The target was an XRE family transcriptional regulator from Lacticaseibacillus, with the sequence: MAEKDQISAFSREIIDFQRKNHLTDTEMALNSHVSVEHIHNIKSMREMPDSSVVATLKDYMEHKPSGK

The starting binder was a nanobody, numbered sequentially rather than by an antibody scheme: EVQLLESGGGEVQPGGSLRLSCAASGFTFDDYASSWYRQAPGKQREWVSTIVVPGKLTYAESVKGRFTISRDNAKNTLYLQMSSLRAEDTAVYYCAKYSLERDPETGDEEVKVYWGQGTLVTVKP

A model of the two together, with the target as the first chain:
Amino acid sequence: MAEKDQISAFSREIIDFQRKNHLTDTEMALNSHVSVEHIHNIKSMREMPDSSVVATLKDYMEHKPSGK
Amino acid sequence: EVQLLESGGGEVQPGGSLRLSCAASGFTFDDYASSWYRQAPGKQREWVSTIVVPGKLTYAESVKGRFTISRDNAKNTLYLQMSSLRAEDTAVYYCAKYSLERDPETGDEEVKVYWGQGTLVTVKP
């Protein structure tokens, strides 16, 4: 339902992914080719990510090899 | 201690205007996202508007063009300027502050939302 804060939904998705895969921001940045600053700012809701960054991170999370 | 206190609600005729304020203590609004939400009777809380500095503002379609979110970091206060009010805008309005917090025991991160008590806006028939 749209009552949840939409700006935090992507942050929670990233957090859940990192927890499941035991990743730090730095490791996720290296593997996804999105800067660590972008990942940190998106997680902390300091930045509203543009569509290309969202697409890149979602593609990475969908197709991440095991252990990476 | 984090506290948010909304004010400025009240009764208004259709087409009227109100400005809501949200004073923060225990933290600063600064550069992180801050939002207004509202909850009408019998409905789920819904998102109204978000400000993400610098100057990134977003609005729900139902309020776009009528509501303006702003923030005064020097006064540590979030605002919602409402105009052209309609009956469907009747709700308790809440400000929200997001925080990315880490559990010191497990290292788990989570998004936490701090809410104010709300301020009631009633648009009369």

All structures and binding effects described here were computed, and none was measured.

The first mutant, Asp31Tyr, was predicted to be neutral, so the starting design remained the parent, the best design so far. In CDR1, Asp31 had formed a salt bridge with target Arg46, whereas the tyrosine only grazed that residue. The charge pair therefore appeared dispensable.

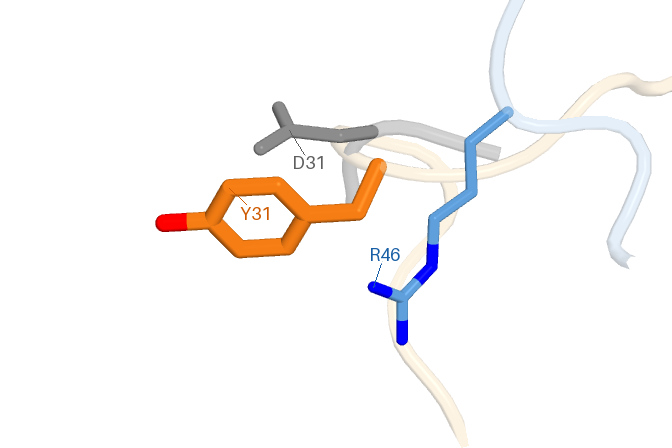
Asp31Tyr is shown beside target Arg46, with the old side chain in gray, the new one in orange and target residues in blue. The close-ups each come from a single predicted structure, whose polar contacts are dashed; the description keeps to bonds found in a majority of the models.

Leu100Asp, in CDR3, was predicted to be strongly deleterious. The leucine had rested against Ile15, Lys43 and Ser44 of the target, and the mutant could not be placed with confidence. A short, charged side chain probably made a poor substitute for nonpolar contact, even with a lysine nearby.

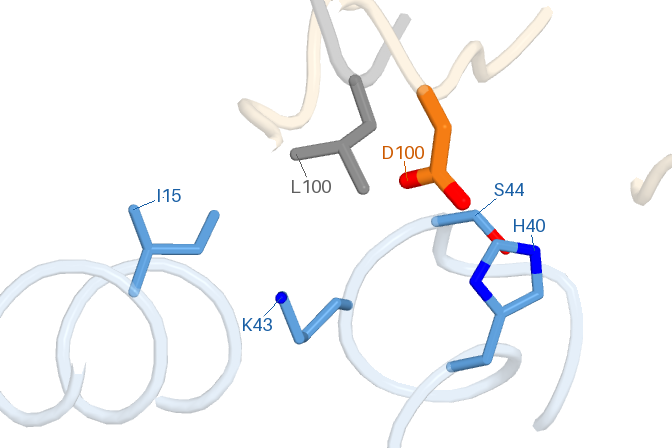
Leu100Asp is shown with target Ile15, His40, Lys43 and Ser44.

A strongly deleterious effect was also predicted for Tyr98Phe. This CDR3 tyrosine had contacted target Asp5, Ser8 and Met45, and no reliable binding mode emerged without it. Because phenylalanine retained the ring, the result implicated the hydroxyl group, plausibly as a partner for the polar target residues.

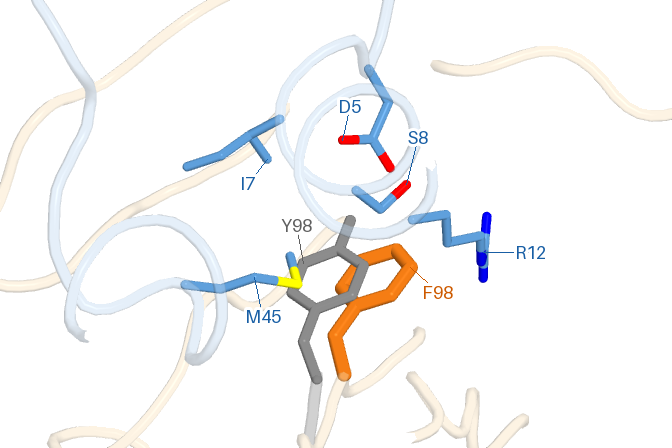
Tyr98Phe is shown with target Asp5, Ile7, Ser8, Arg12 and Met45.

The charge reversal Glu109Lys was predicted to be highly deleterious. In the parent, this CDR3 glutamate formed a salt bridge with target Lys43 and a backbone hydrogen bond to target Arg19. The mutant's position on the target was uncertain, perhaps because attraction to Lys43 had given way to repulsion.

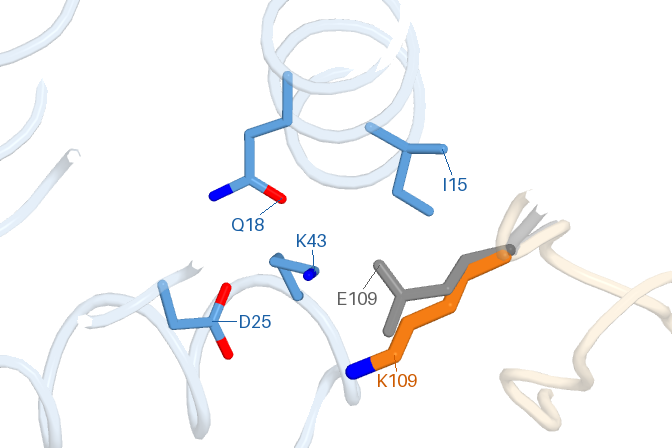
Glu109Lys is overlaid on the parent's pose, near target Ile15, Gln18, Asp25 and Lys43.

For Leu100Trp, the prediction was again strongly deleterious. No dependable model was obtained, but the indole may have been too large for the space that leucine occupied among target Ile15, Lys43 and Ser44. Together with the aspartate mutant, this suggested that both size and nonpolar character mattered here.

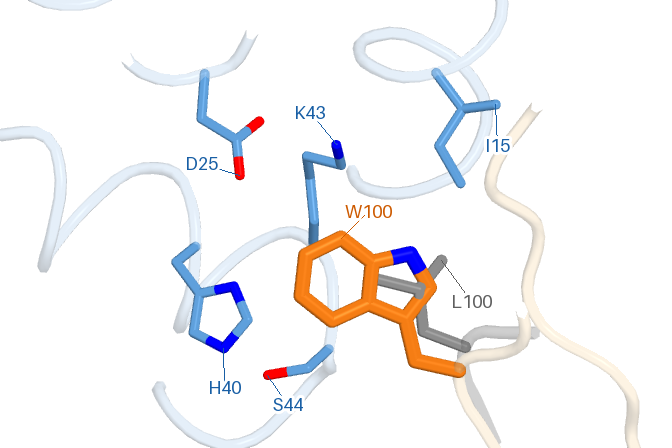
Leu100Trp is overlaid on the parent's pose, near target Ile15, Asp25, His40, Lys43 and Ser44.

Tyr32Leu was predicted to be deleterious. The CDR1 tyrosine had lain against target Arg46, and its replacement left the complex poorly defined. An aromatic ring offers arginine a flat surface that a branched leucine might not have reproduced.

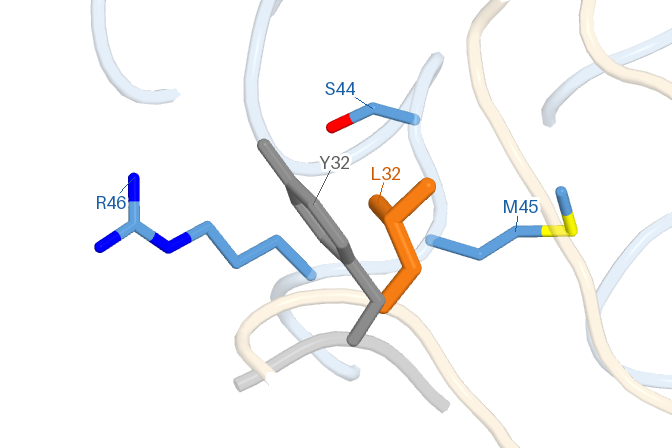
Tyr32Leu is overlaid on the parent's pose, beside target Ser44, Met45 and Arg46.

The double replacement Ala33Leu/Tyr98Val was predicted to be severely deleterious. Ala33 of CDR1 had touched target Ile7 and shared a main-chain hydrogen bond with target Met45, which binder Tyr98 also contacted. The mutant had no convincing pose, and crowding at position 33 could not be separated from loss of the tyrosine at 98.

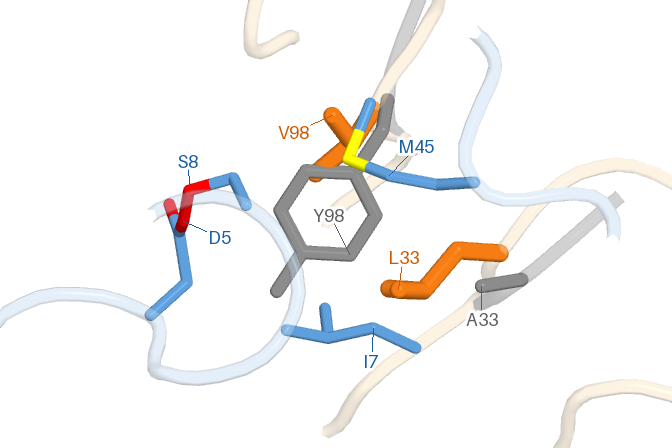
Ala33Leu/Tyr98Val is overlaid on the parent's pose, with target Asp5, Ile7, Ser8 and Met45.

Ala33Ser was predicted to be strongly deleterious as well. Adding just a hydroxyl group left the binder without a reliable placement. Where the two backbones met, beside target Ile7 and Met45, there may have been neither room nor a partner for a polar group.

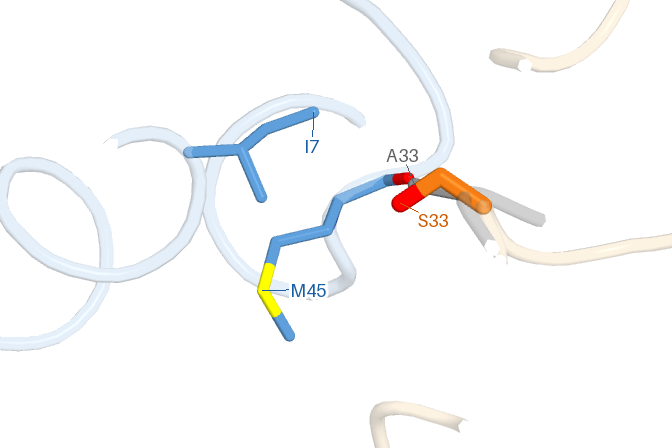
Ala33Ser is overlaid on the parent's pose, next to target Ile7 and Met45.

The CDR3 replacement Val113Tyr had a large deleterious effect in the prediction. Valine had made only glancing contact with target Arg12, yet the mutant could not be docked confidently. The parent's contacts did not explain this result.

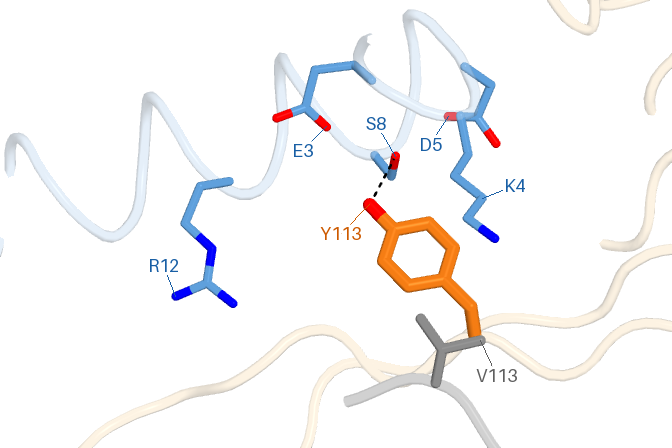
Val113Tyr is shown with target Glu3, Lys4, Asp5, Ser8 and Arg12.

Glu109Leu/Val111Leu was predicted to be highly deleterious. It removed the carboxylate paired with target Lys43 and enlarged a CDR3 residue lying against target Arg12 and Met45, and the resulting pose was uncertain. Loss of the salt bridge was a plausible cause, although this mutant isolated neither replacement.

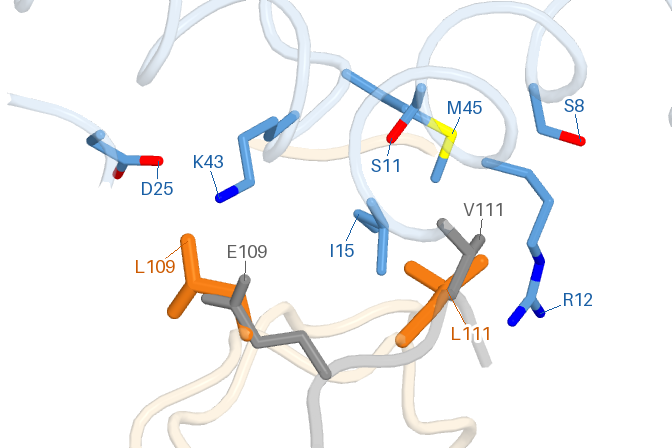
Glu109Leu/Val111Leu is shown with target residues including Arg12, Ile15, Lys43 and Met45.

A strongly deleterious outcome was likewise predicted for Tyr32Gln/Val111Glu, which gave no trustworthy complex. The ring beside target Arg46 was gone, and a charge replaced the nonpolar group next to target Arg12 and Met45. Either change could have been responsible.

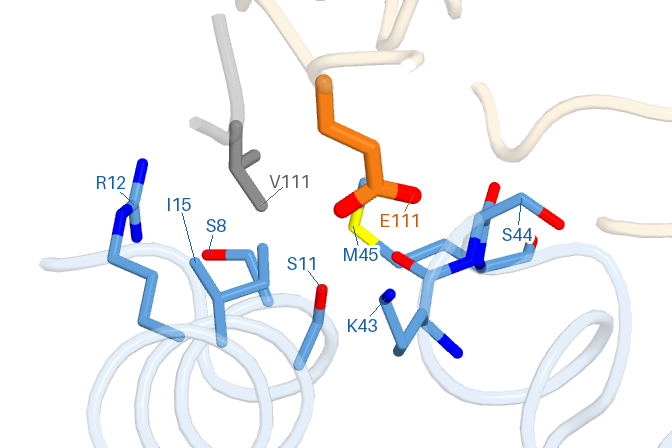
Val111Glu is overlaid on the parent's pose, among target residues including Ser8, Arg12, Ile15 and Met45.

Tyr32His/Val52Thr was predicted to be deleterious. Val52 of CDR2 had contacted target Ile7, Glu47 and Met48, while binder Tyr32 adjoined target Arg46. Both replacements made contact surfaces more polar, which may have been unfavorable, but the mutant's geometry was too uncertain to interpret.

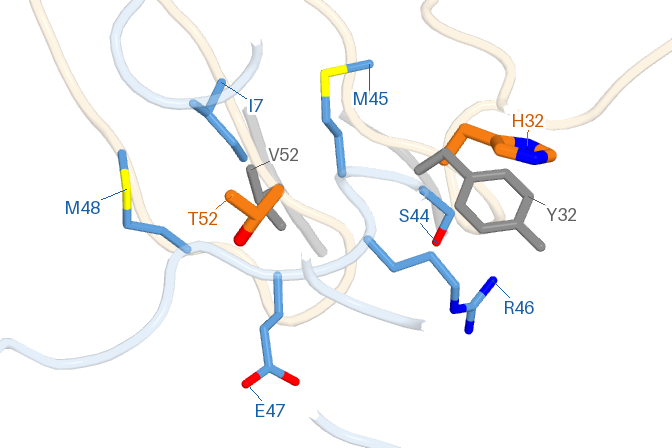
Tyr32His/Val52Thr is shown with target Ile7 and the stretch from Ser44 to Met48.

Asp31Pro/Val52Tyr was predicted to be beneficial and became the new parent. Pro31 gave up the salt bridge and scarcely reached target Arg46, while Tyr52 kept contact with target Glu47 and Met48 but not Ile7. Elsewhere, binder Val53 gained a main-chain hydrogen bond with Arg46, binder Tyr32 met target Ser44, and framework Trp47 met Ile7. In CDR3, Leu100 and Val111 lost contact with target Ile15 and Met45, respectively, and Glu109 lost its hydrogen bond to target Arg19. The binder seemed to have shifted as a whole, and neither replacement could be credited alone.

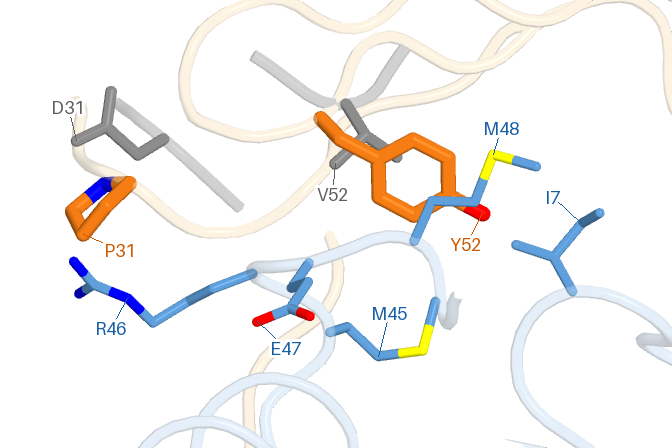
Asp31Pro/Val52Tyr is shown with target Ile7, Met45, Arg46, Glu47 and Met48.

Against this parent, Tyr52Arg/Val113Thr was predicted to be deleterious. Tyr52 had rested on target Glu47 and Met48, whereas Val113 merely brushed target Asp5. Arginine might in principle have paired with Glu47, but no reliable pose supported this, and the cost could have come from either site.

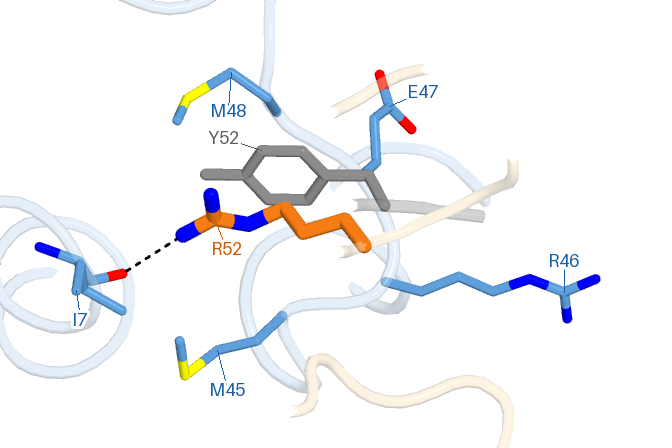
Tyr52Arg is shown with target Ile7 and the stretch from Met45 to Met48.

Glu109Asp was predicted to be strongly deleterious. The glutamate had still formed its salt bridge with target Lys43, and shortening it by one methylene group left the binding mode unresolved. Negative charge alone was apparently insufficient without the reach to deliver it.

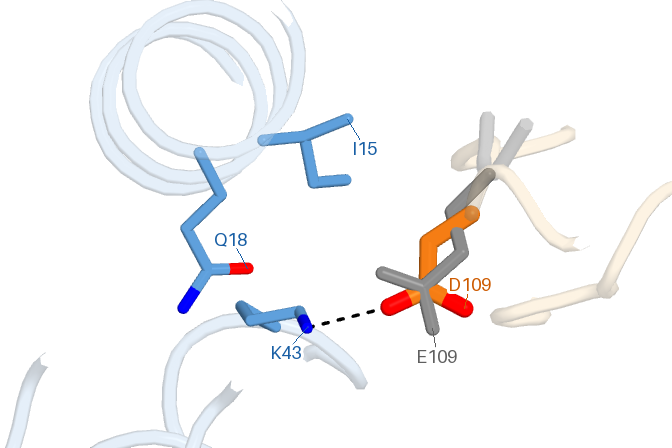
Glu109Asp is shown with target Ile15, Gln18 and Lys43.

The prediction for Tyr52Ile/Leu100Glu was severely deleterious. The replaced residues had contacted target Glu47 and Met48, and target Lys43 and Ser44, respectively, and the mutant could not be positioned reliably. The earlier Leu100Asp result cast suspicion on the acid at position 100, without excluding a contribution from Ile52.

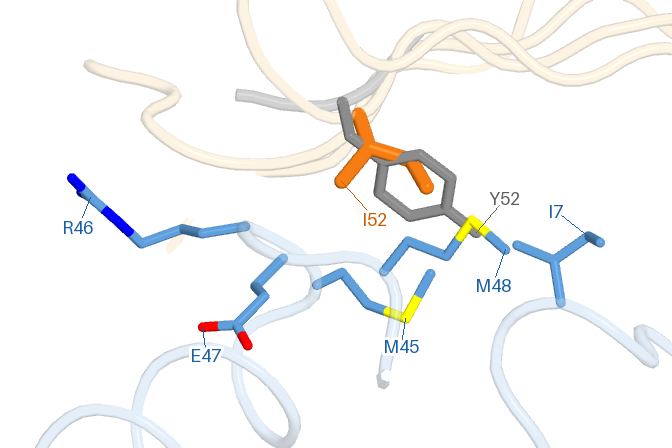
Tyr52Ile is overlaid on the parent's pose, near target Ile7, Met45, Arg46, Glu47 and Met48.

Val111Leu on its own was predicted to be beneficial and was carried forward. Leucine kept the backbone hydrogen bond to target Arg12 and added packing against both Arg12 and Met45, probably because it extended farther than valine. Binder Leu100 regained target Ile15, and Glu109 recovered its hydrogen bond to target Arg19. Framework Tyr37 also met target Asp5, although binder Tyr32 lost contact with target Arg46. While the parent differed, this result pointed to Glu109Leu as the harmful half of Glu109Leu/Val111Leu.

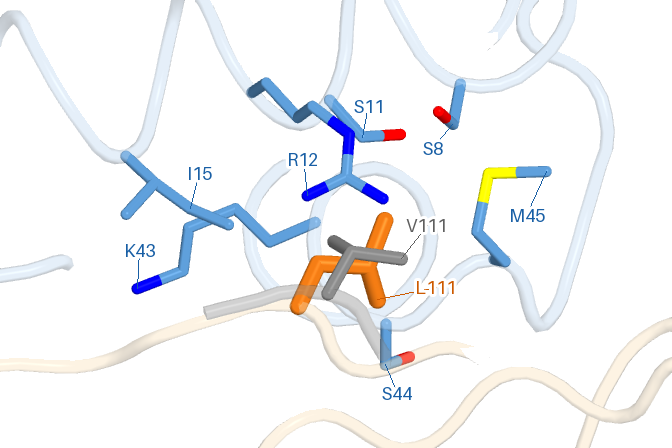
Val111Leu is shown among target residues including Ser8, Arg12, Ile15 and Met45.

The CDR2 pair Tyr52Met/Thr58Tyr was predicted to be neutral and was not retained. Met52 added target Met45 and Arg46 to the existing contacts with Glu47 and Met48, and Tyr58 lay against Met48, which threonine had hardly reached. However, the main-chain hydrogen bond between binder Val53 and Arg46 disappeared, possibly offsetting the broader packing.

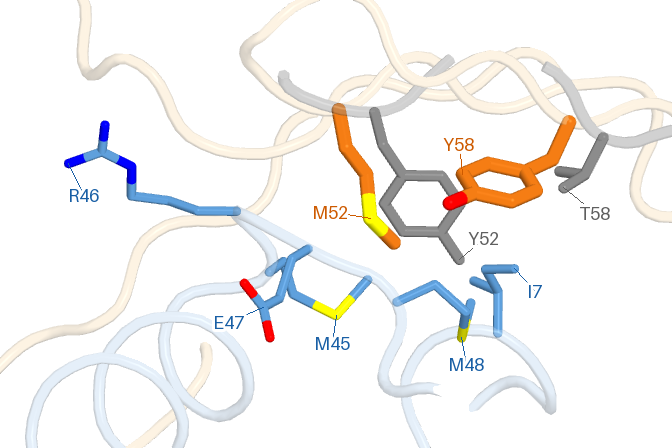
Tyr52Met/Thr58Tyr is shown with target Ile7 and the stretch from Met45 to Met48.

Tyr52Val, which restored the starting residue, was predicted to be beneficial and was kept. Valine contacted target Glu47 and Met48, as tyrosine had, while binder Pro31 and Tyr32 both closed onto target Arg46. In the framework, Trp47 exchanged target Ile7 for Glu3, and Tyr37 lost its hydrogen bond and packing with target Asp5. The smaller side chain may have allowed CDR1 to sit closer. The result also suggested that proline had driven the gain from Asp31Pro/Val52Tyr, although it was never tested alone.

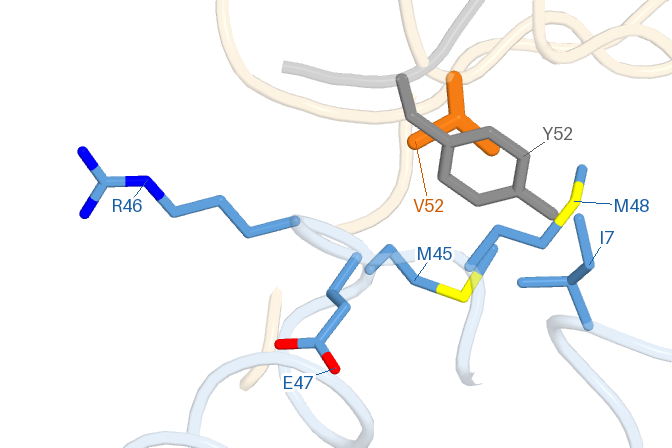
Tyr52Val is shown with target Ile7, Met45, Arg46, Glu47 and Met48.

The best design overall thus carried Asp31Pro/Val111Leu, a combination predicted to be strongly beneficial relative to the start, and its interface was modelled with confidence. Its sequence was: EVQLLESGGGEVQPGGSLRLSCAASGFTFDPYASSWYRQAPGKQREWVSTIVVPGKLTYAESVKGRFTISRDNAKNTLYLQMSSLRAEDTAVYYCAKYSLERDPETGDEELKVYWGQGTLVTVKP

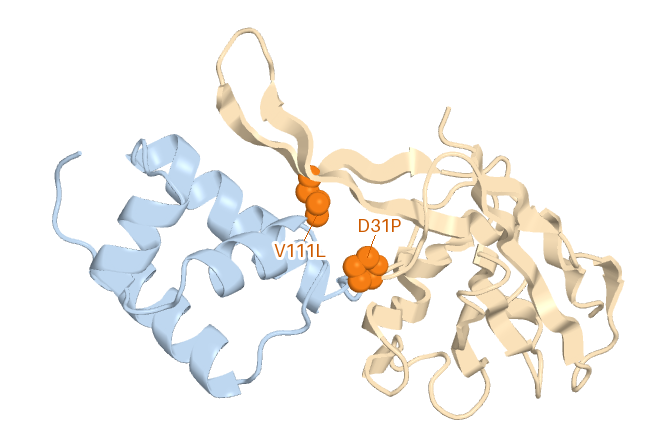
The whole final complex is shown with the target in pale blue, the binder in pale orange and the Asp31Pro/Val111Leu side chains as orange spheres.

Taken together, the predictions favored a binder that engaged the target's helices through CDR3 and its Met45 to Met48 loop through CDR1 and CDR2. In CDR3, they favored tyrosine at 98, which in the final model hydrogen-bonded to target Asp5, and leucine at 100, against target Ile15, Lys43 and Ser44. Glutamate was preferred at 109 for its salt bridge with Lys43, despite the like charge of target Asp25 nearby. At 111, leucine was preferred to valine and lay against target Ser8, Arg12 and Met45.

Along the target loop, the favored binder residues were tyrosine at 32 beside Ser44 and Arg46, alanine at 33 where the backbone paired with Met45, and a compact valine at 52 against Glu47 and Met48. Position 31 needed no charge and accommodated proline. The predictions argued against an acidic or very bulky residue at 100, loss of the hydroxyl at 98, a shorter or oppositely charged side chain at 109, serine at 33, leucine at 32 and tyrosine at 113. Added contact was not sufficient in itself, and the models generally favored a close match of size and polarity at each position.